# A nanobody against a Fido domain-containing protein

The target is a Fido domain-containing protein, or possibly one domain of it.

Target sequence: MQLDTLVPVDQRPDADQLSAILDLCAWAHAEWIRIHPFANGNGRTARLWANSLALRYGLPPFIRLRPRPDNGYGDAGAKAMQGDWRPTAVVFQRLLDAFIEEH

Starting nanobody: EVQLVESGGGLVQAGGSLRLFCAASGFNFDSFLDAWLRQAPGKRREWVALIGPGGYTRYADSVKDRFTISRDNAKNTVSLQMNSLKPEDTAIYFCARFTVGGVALWGQGTQVTVSS

Structure prediction before any mutation:
Amino acid sequence: MQLDTLVPVDQRPDADQLSAILDLCAWAHAEWIRIHPFANGNGRTARLWANSLALRYGLPPFIRLRPRPDNGYGDAGAKAMQGDWRPTAVVFQRLLDAFIEEH
Amino acid sequence: EVQLVESGGGLVQAGGSLRLFCAASGFNFDSFLDAWLRQAPGKRREWVALIGPGGYTRYADSVKDRFTISRDNAKNTVSLQMNSLKPEDTAIYFCARFTVGGVALWGQGTQVTVSS
């Protein structure tokens, strides 16, 4: 897949690229939550999918699968169910910052 | 099969304008995010602009106020209006469509060359 080679995984995105990748991850996660394709496990699968997109574009898998994230994640998920994905982008910036601080 | 086809590239003098088009064929998804990326020789592919639900847009700082991404849902096309072009905008431009739970779709790219 050509997409897998667009951004080398060993190169860190600059600020513009980081912002675009976070928007993509947040949109993907929030839309999965809004669509709600499964009876259970939508949060976990949304986090897994968002992490896979992060990895494809040169970010670490910064979204904790278990336990579910803090930092306003739950409140952002409620907004995502109503079609407002941008609060998730704010949370994801915080999660990435926390991940980098810990690693 | 779903395909993206770019067009509108070419040679233009610095200060000029071009409009790129990306025609998507296939499904009527109601939840997708479209983007334009570019790759200059010897450089990594970079995000240029994206457009999401409700008309949300984001631009790279280097193209902000010069480029405008737009979407025509009736024609299933995404456009990139590029004004005040500079030699550093020279690149192959790719459109991409991201769908929920699916693999991203890419076009083959269209060359934009800006001469000084």

The site is mostly helical, with hydrophobic residues such as the target's L24, W27 and I35 beside the acidic D23 and E31. Numbering is sequential along each chain rather than by an antibody scheme, and edits always refer to the binder. All structures and effects on binding are computed, not measured. Each step edits the current lead, initially the starting nanobody, and is compared with it.

## The helical face around D23 and W27

Step 1 is R58S/V103I. In CDR2, R58 lies against the target's S19 and forms a salt bridge with D23, while V103 in CDR3 touches the target's M1. The result is a much poorer predicted binder, with no reliable pose. Serine may be too short to replace arginine here, though the edits are not separated.

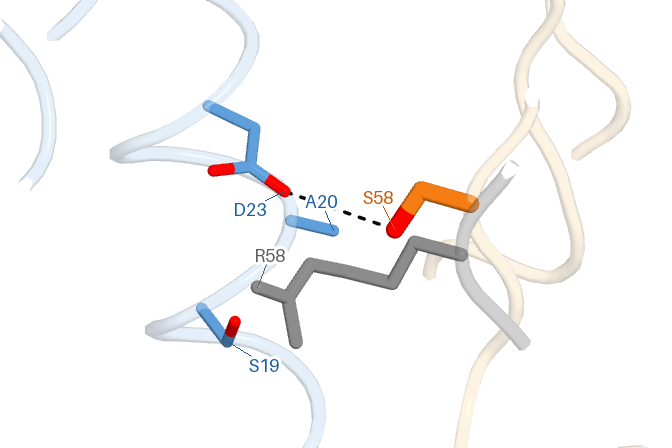
R58S near the target's S19, A20 and D23, with the old side chain gray, the new one orange and target residues blue. In every panel, a dashed line is a polar contact in that particular model; some don't hold up in repeat predictions, and the text doesn't count them.

Step 2 brings S31V/F98I. CDR1's S31 hydrogen-bonds to the target's E31, and CDR3's F98 rests on target L24, W27 and Y57. Computed binding goes down sharply and the placement becomes uncertain. Valine lacks a hydroxyl and isoleucine a ring, and either loss could matter.

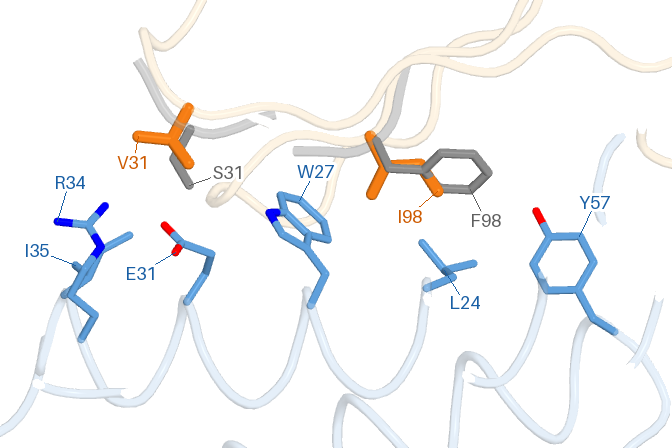
F98I and S31V, overlaid on the earlier pose, with target L24, W27, E31 and Y57.

In step 3, L33I/P53R/R58S/V100A alters both L33 and P53, which touch the target's W27, along with the salt-bridging R58. V100 sits among target W27, E31, W32, I35 and W49. The calculation strongly disfavors the set and finds no dependable pose. Disturbing several neighbours of W27 at once is a plausible cause.

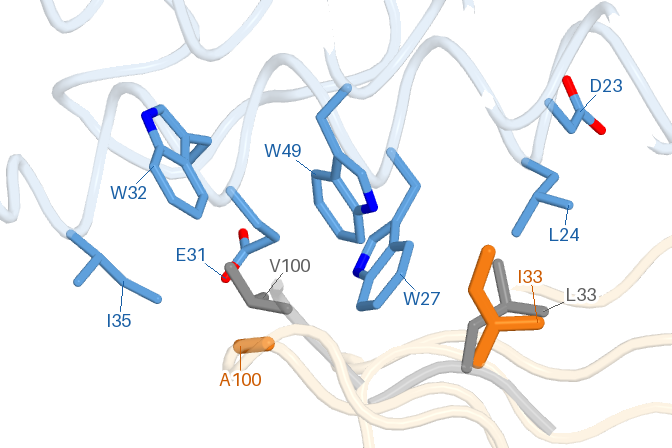
V100A and L33I, overlaid on the earlier pose, near target W27, W32 and I35.

## The W85 edge and the CDR3 patch

Step 4 is F32G/Y56F. The binder's F32 only grazes target W27, while its Y56 lies on target D23, W85 and R86 and hydrogen-bonds to D23. A large predicted loss follows, with no settled pose. Phenylalanine cannot make that bond, but glycine may also loosen CDR1.

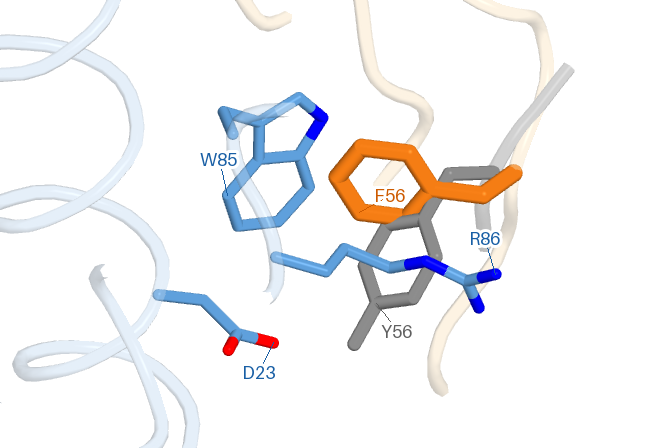
Y56F, overlaid on the earlier pose, beside target D23, W85 and R86.

With F98Y/G101S, step 5 adds a hydroxyl to the ring on target L24, W27 and Y57, and replaces a glycine that brushes target W32 and W49. The pair is predicted to diminish binding greatly. No trustworthy contacts remain to explain it, although the CDR3 turn may need glycine's flexibility in this setting.

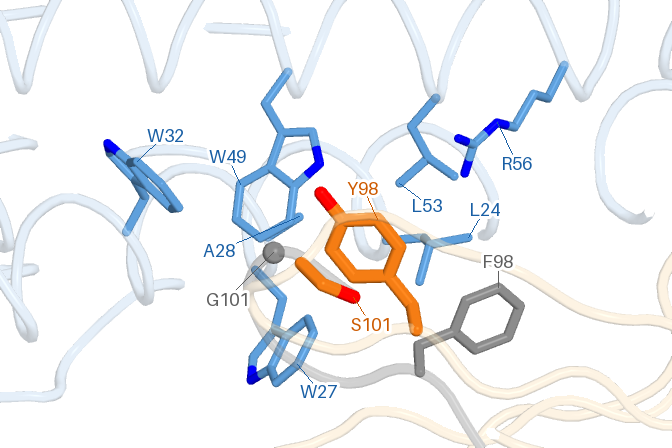
F98Y and G101S near target L24, W27, W32 and W49.

Step 6, F98E/V100S, changes the CDR3 side chains that together cover target L24, W27, I35 and W49. Computed binding drops steeply, and the nanobody has no clear placement. A charge and a small polar group probably suit this hydrophobic surface poorly.

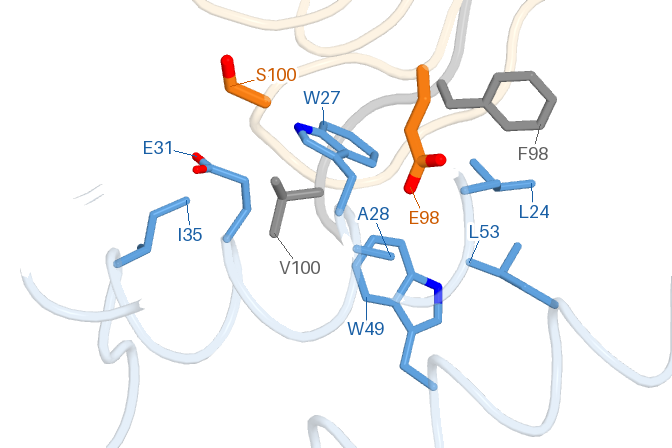
F98E and V100S, overlaid on the earlier pose, with target L24, W27, I35 and W49.

Step 7 combines S31E/L33V/F98Y/V100Y, replacing the serine bonded to target E31 and the leucine, phenylalanine and valine around target W27. This is a far poorer predicted binder, again without a reliable pose. The new glutamate could repel the target's E31, though any of the edits may contribute.

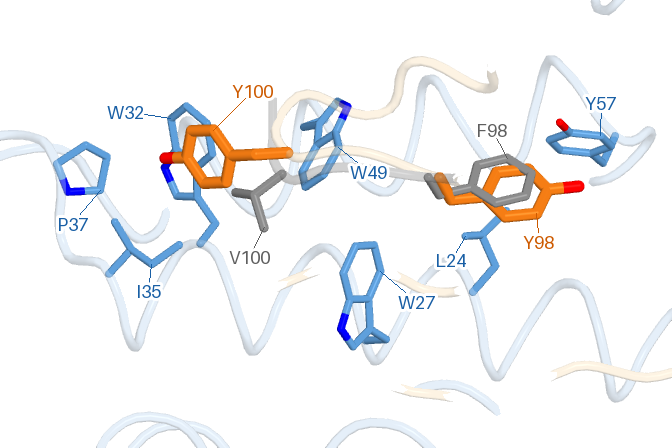
V100Y and F98Y, overlaid on the earlier pose, among target L24, W27, W32 and Y57.

Step 8 is G54D/V103F. G54 in CDR2 has no consistent partner, and V103 touches the target's M1. The pair is favored by the calculation and becomes the current lead. D54 lies against target W85 and hydrogen-bonds to it, F103 finds no lasting contact, and the binder's Y56 lets go of target D23. The new bond is the likeliest reason, since a carboxylate can accept a hydrogen bond from tryptophan's ring NH, but neither edit is tested alone.

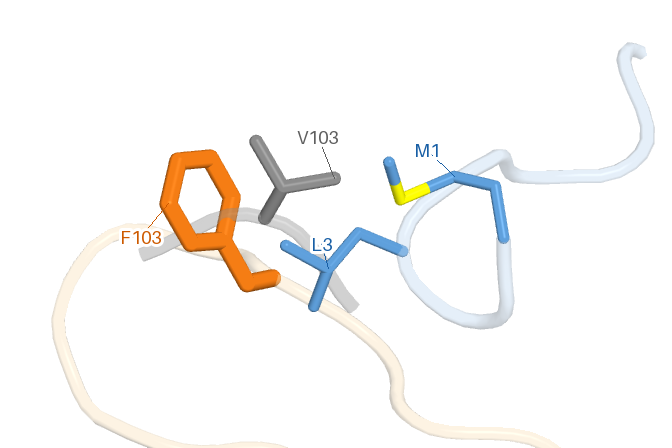
V103F near the target's M1 and L3.

Step 9 applies L33G/D54L/Y56E/F98M. L33 and F98 both touch target L24 and W27, D54 bonds to W85, and the binder's Y56 covers target W85 and R86. The predicted loss is large and the pose unresolved. Removing the bond and so much packing probably weakens both regions.

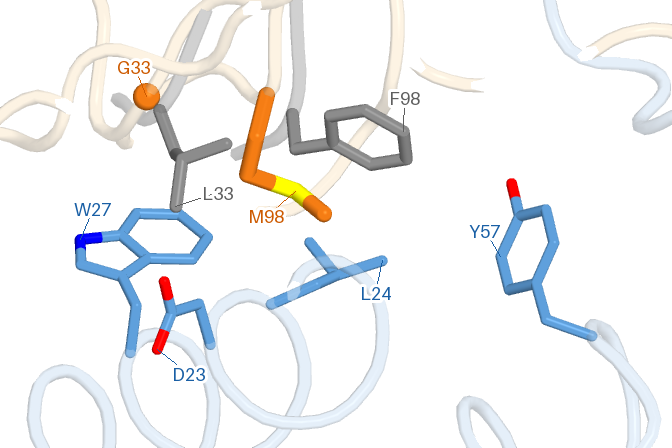
F98M and L33G, overlaid on the earlier pose, near target L24, W27 and Y57.

In step 10, V100Y/G101L enlarges the valine on target E31, W32 and I35 and the glycine just within reach of W49. Computed binding is essentially unchanged, so the current lead stays. Y100 keeps those contacts, reaches target W27 and gains a backbone hydrogen bond with W49, while L101 meets W32. The binder's R45, W47 and D61 lose packing against target L6, L24 and D16, respectively, which may cancel the gains.

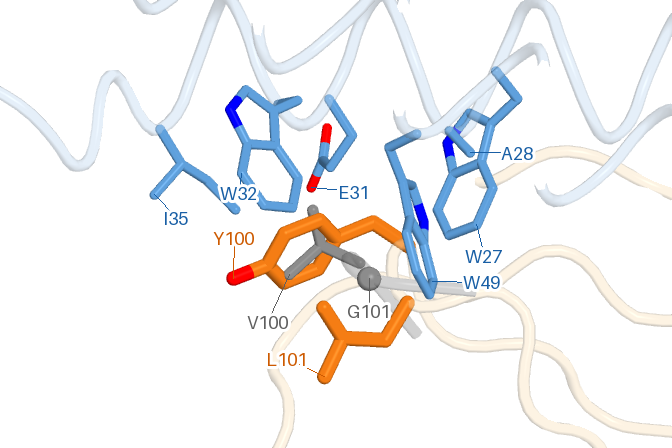
V100Y and G101L among target W27, E31, W32, I35 and W49.

## The centre of the site, from A20 to Y57

Step 11 is F32W/L50S. F32 skims the target's W27, and CDR2's L50 sits on target A20. The calculation heavily disfavors the pair. The new tryptophan still only skims W27, and S50 has no stable partner. Framework W47 loses target Q17, including a backbone hydrogen bond, and L24, despite new contacts at D16 and the target's N-terminus. Leucine's bulk may help seat this part of the nanobody.

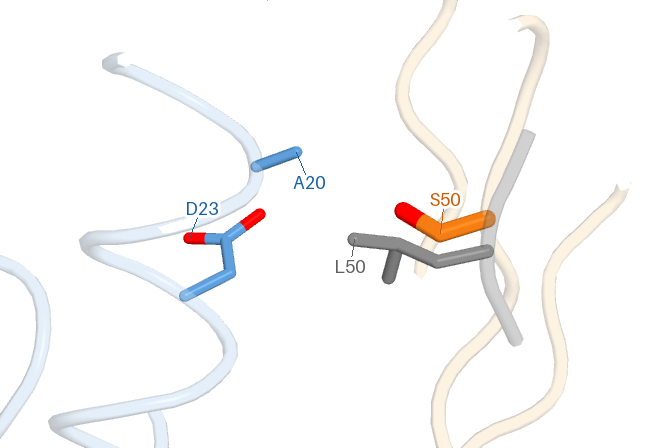
L50S beside target A20 and D23.

Step 12, F32Y/R58E/F98Y/F103I, changes the ring grazing target W27, the arginine paired with D23, the ring on L24, W27 and Y57, and the largely unengaged F103. Computed binding falls a long way, leaving no credible pose. Repulsion between E58 and the target's D23 is a reasonable suspect.

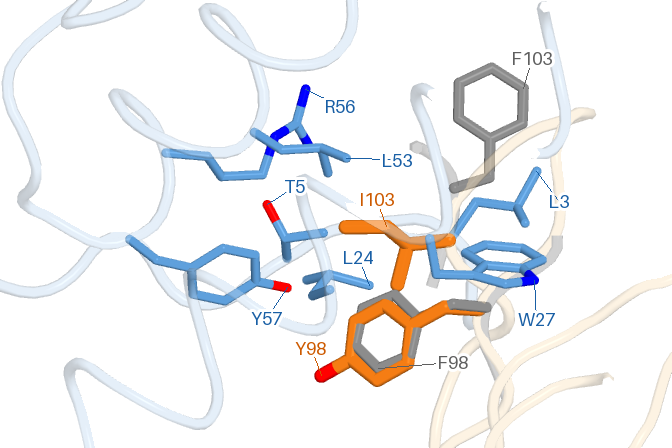
F98Y and F103I, overlaid on the earlier pose, near target L3, L24, W27 and Y57.

Step 13 introduces G52F/R58N/V100Y/A104V. On the target, G52 is just in reach of W85, R58 meets S19 and D23, V100 touches E31, W32 and I35, and A104 brushes Q2, D4 and Y57. This better predicted binder becomes the current lead.

The pose shifts, and F52 now spans target D23, W27 and W85. N58 hydrogen-bonds to S19 and D23, suggesting that an amide can stand in for the salt bridge. Y100 keeps valine's partners, and V104 only grazes target R56. The binder's W47 gains target I21, while its D61 loses a backbone bond to D16. Filling the space beside glycine 52 plausibly helps, but the credit cannot be divided.

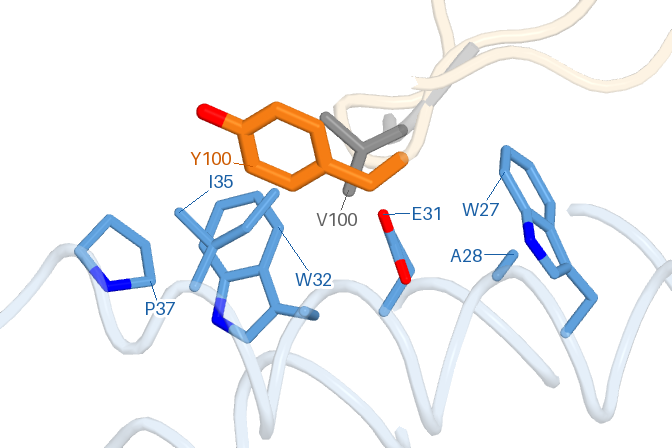
V100Y among target W27, E31, W32 and I35.

Step 14 is L33A/F98Y. L33 touches target L24 and W27, and F98 touches L24 and Y57. The pair is predicted to boost binding and is carried forward. A33 keeps W27, while Y98 keeps its packing and hydrogen-bonds to Y57. The binder's L50 and F52 now reach target L24, perhaps using room freed by alanine, and its Y56 bonds to target R86. F98Y also appears in steps 5, 7 and 12, so its effect probably depends on the accompanying edits.

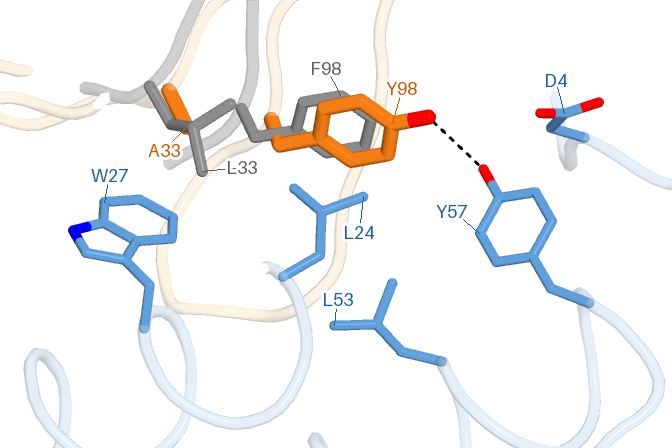
F98Y and L33A near target L24, W27 and Y57.

Step 15, Y98P/F103Y, replaces the tyrosine bonded to target Y57 and a phenylalanine with no regular partner. Computed binding goes down. In a shifted pose, P98 retains only target L24, and Y103 makes glancing contacts. The binder's F32 gains target L24 and W27, but its S31 and W47 lose their bonds to target E31 and Q17. Proline probably costs the hold on Y57 and may reshape CDR3.

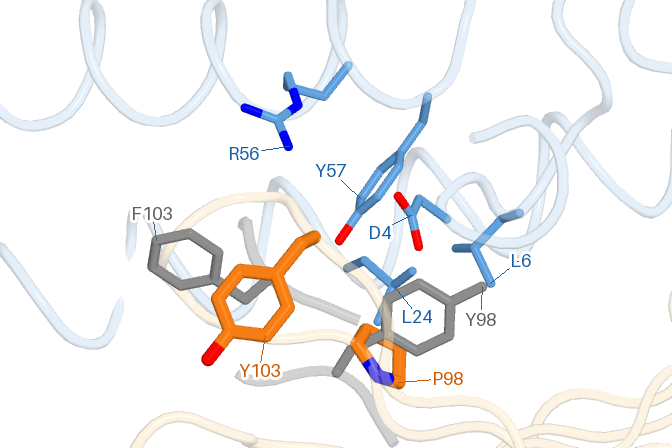
Y98P and F103Y, with the old binder overlaid on the new pose, near target L24, R56 and Y57.

Step 16 is S31N/F52G. S31 bonds to target E31, and F52 covers target D23, L24, W27 and W85. The outcome is a large predicted loss with no dependable pose. Removing the ring likely leaves a gap, though asparagine may also fit poorly.

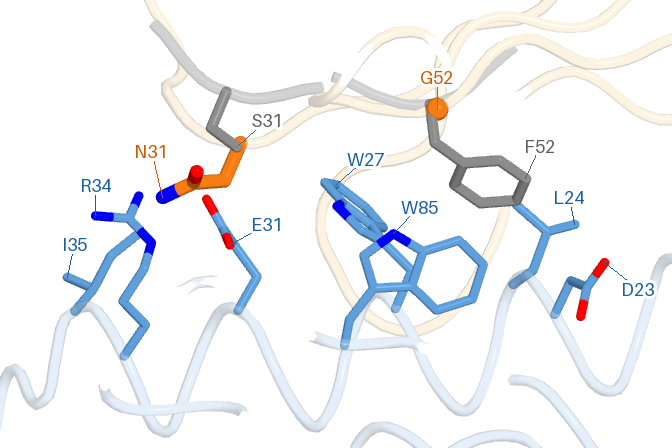
S31N and F52G, overlaid on the earlier pose, with target D23, W27, E31 and W85.

## What the target wants

The best design comes from step 14 and carries L33A/G52F/G54D/R58N/F98Y/V100Y/V103F/A104V. It is a far better predicted binder than the start, with a confidently modelled interface.

Final nanobody: EVQLVESGGGLVQAGGSLRLFCAASGFNFDSFADAWLRQAPGKRREWVALIFPDGYTNYADSVKDRFTISRDNAKNTVSLQMNSLKPEDTAIYFCARYTYGGFVLWGQGTQVTVSS

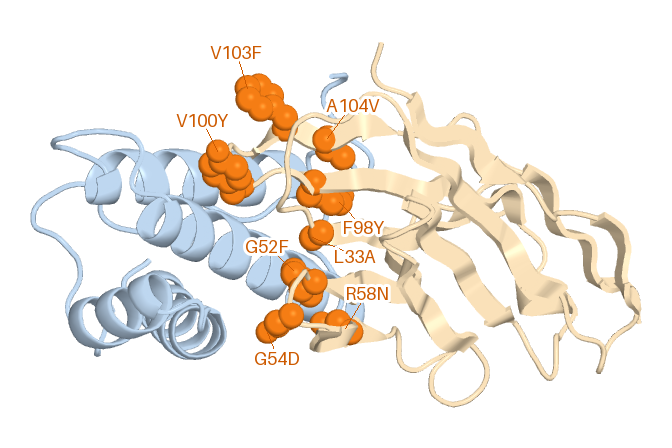
The whole final complex, with the target pale blue, the binder pale orange and side chains that differ from the start as orange spheres.

The predictions favor hydrophobic cover over the target's A20, L24, W27 and Y57, supplied by binder W47, L50, F52, P53 and Y98, with a small alanine at 33 in this arrangement. Valine or tyrosine at binder position 100 can cover target W32 and I35.

Around that core, they favor hydrogen-bonding partners: binder S31 for target E31, D54 for W85, Y56 for R86, N58 for S19 and D23, and Y98's hydroxyl for Y57.

They disfavor designs that put acids opposite the target's D23 or E31, shrink binder positions 50, 52 or 100, or lose the ring at 98. Every step combines edits, so these preferences are inferences about combinations.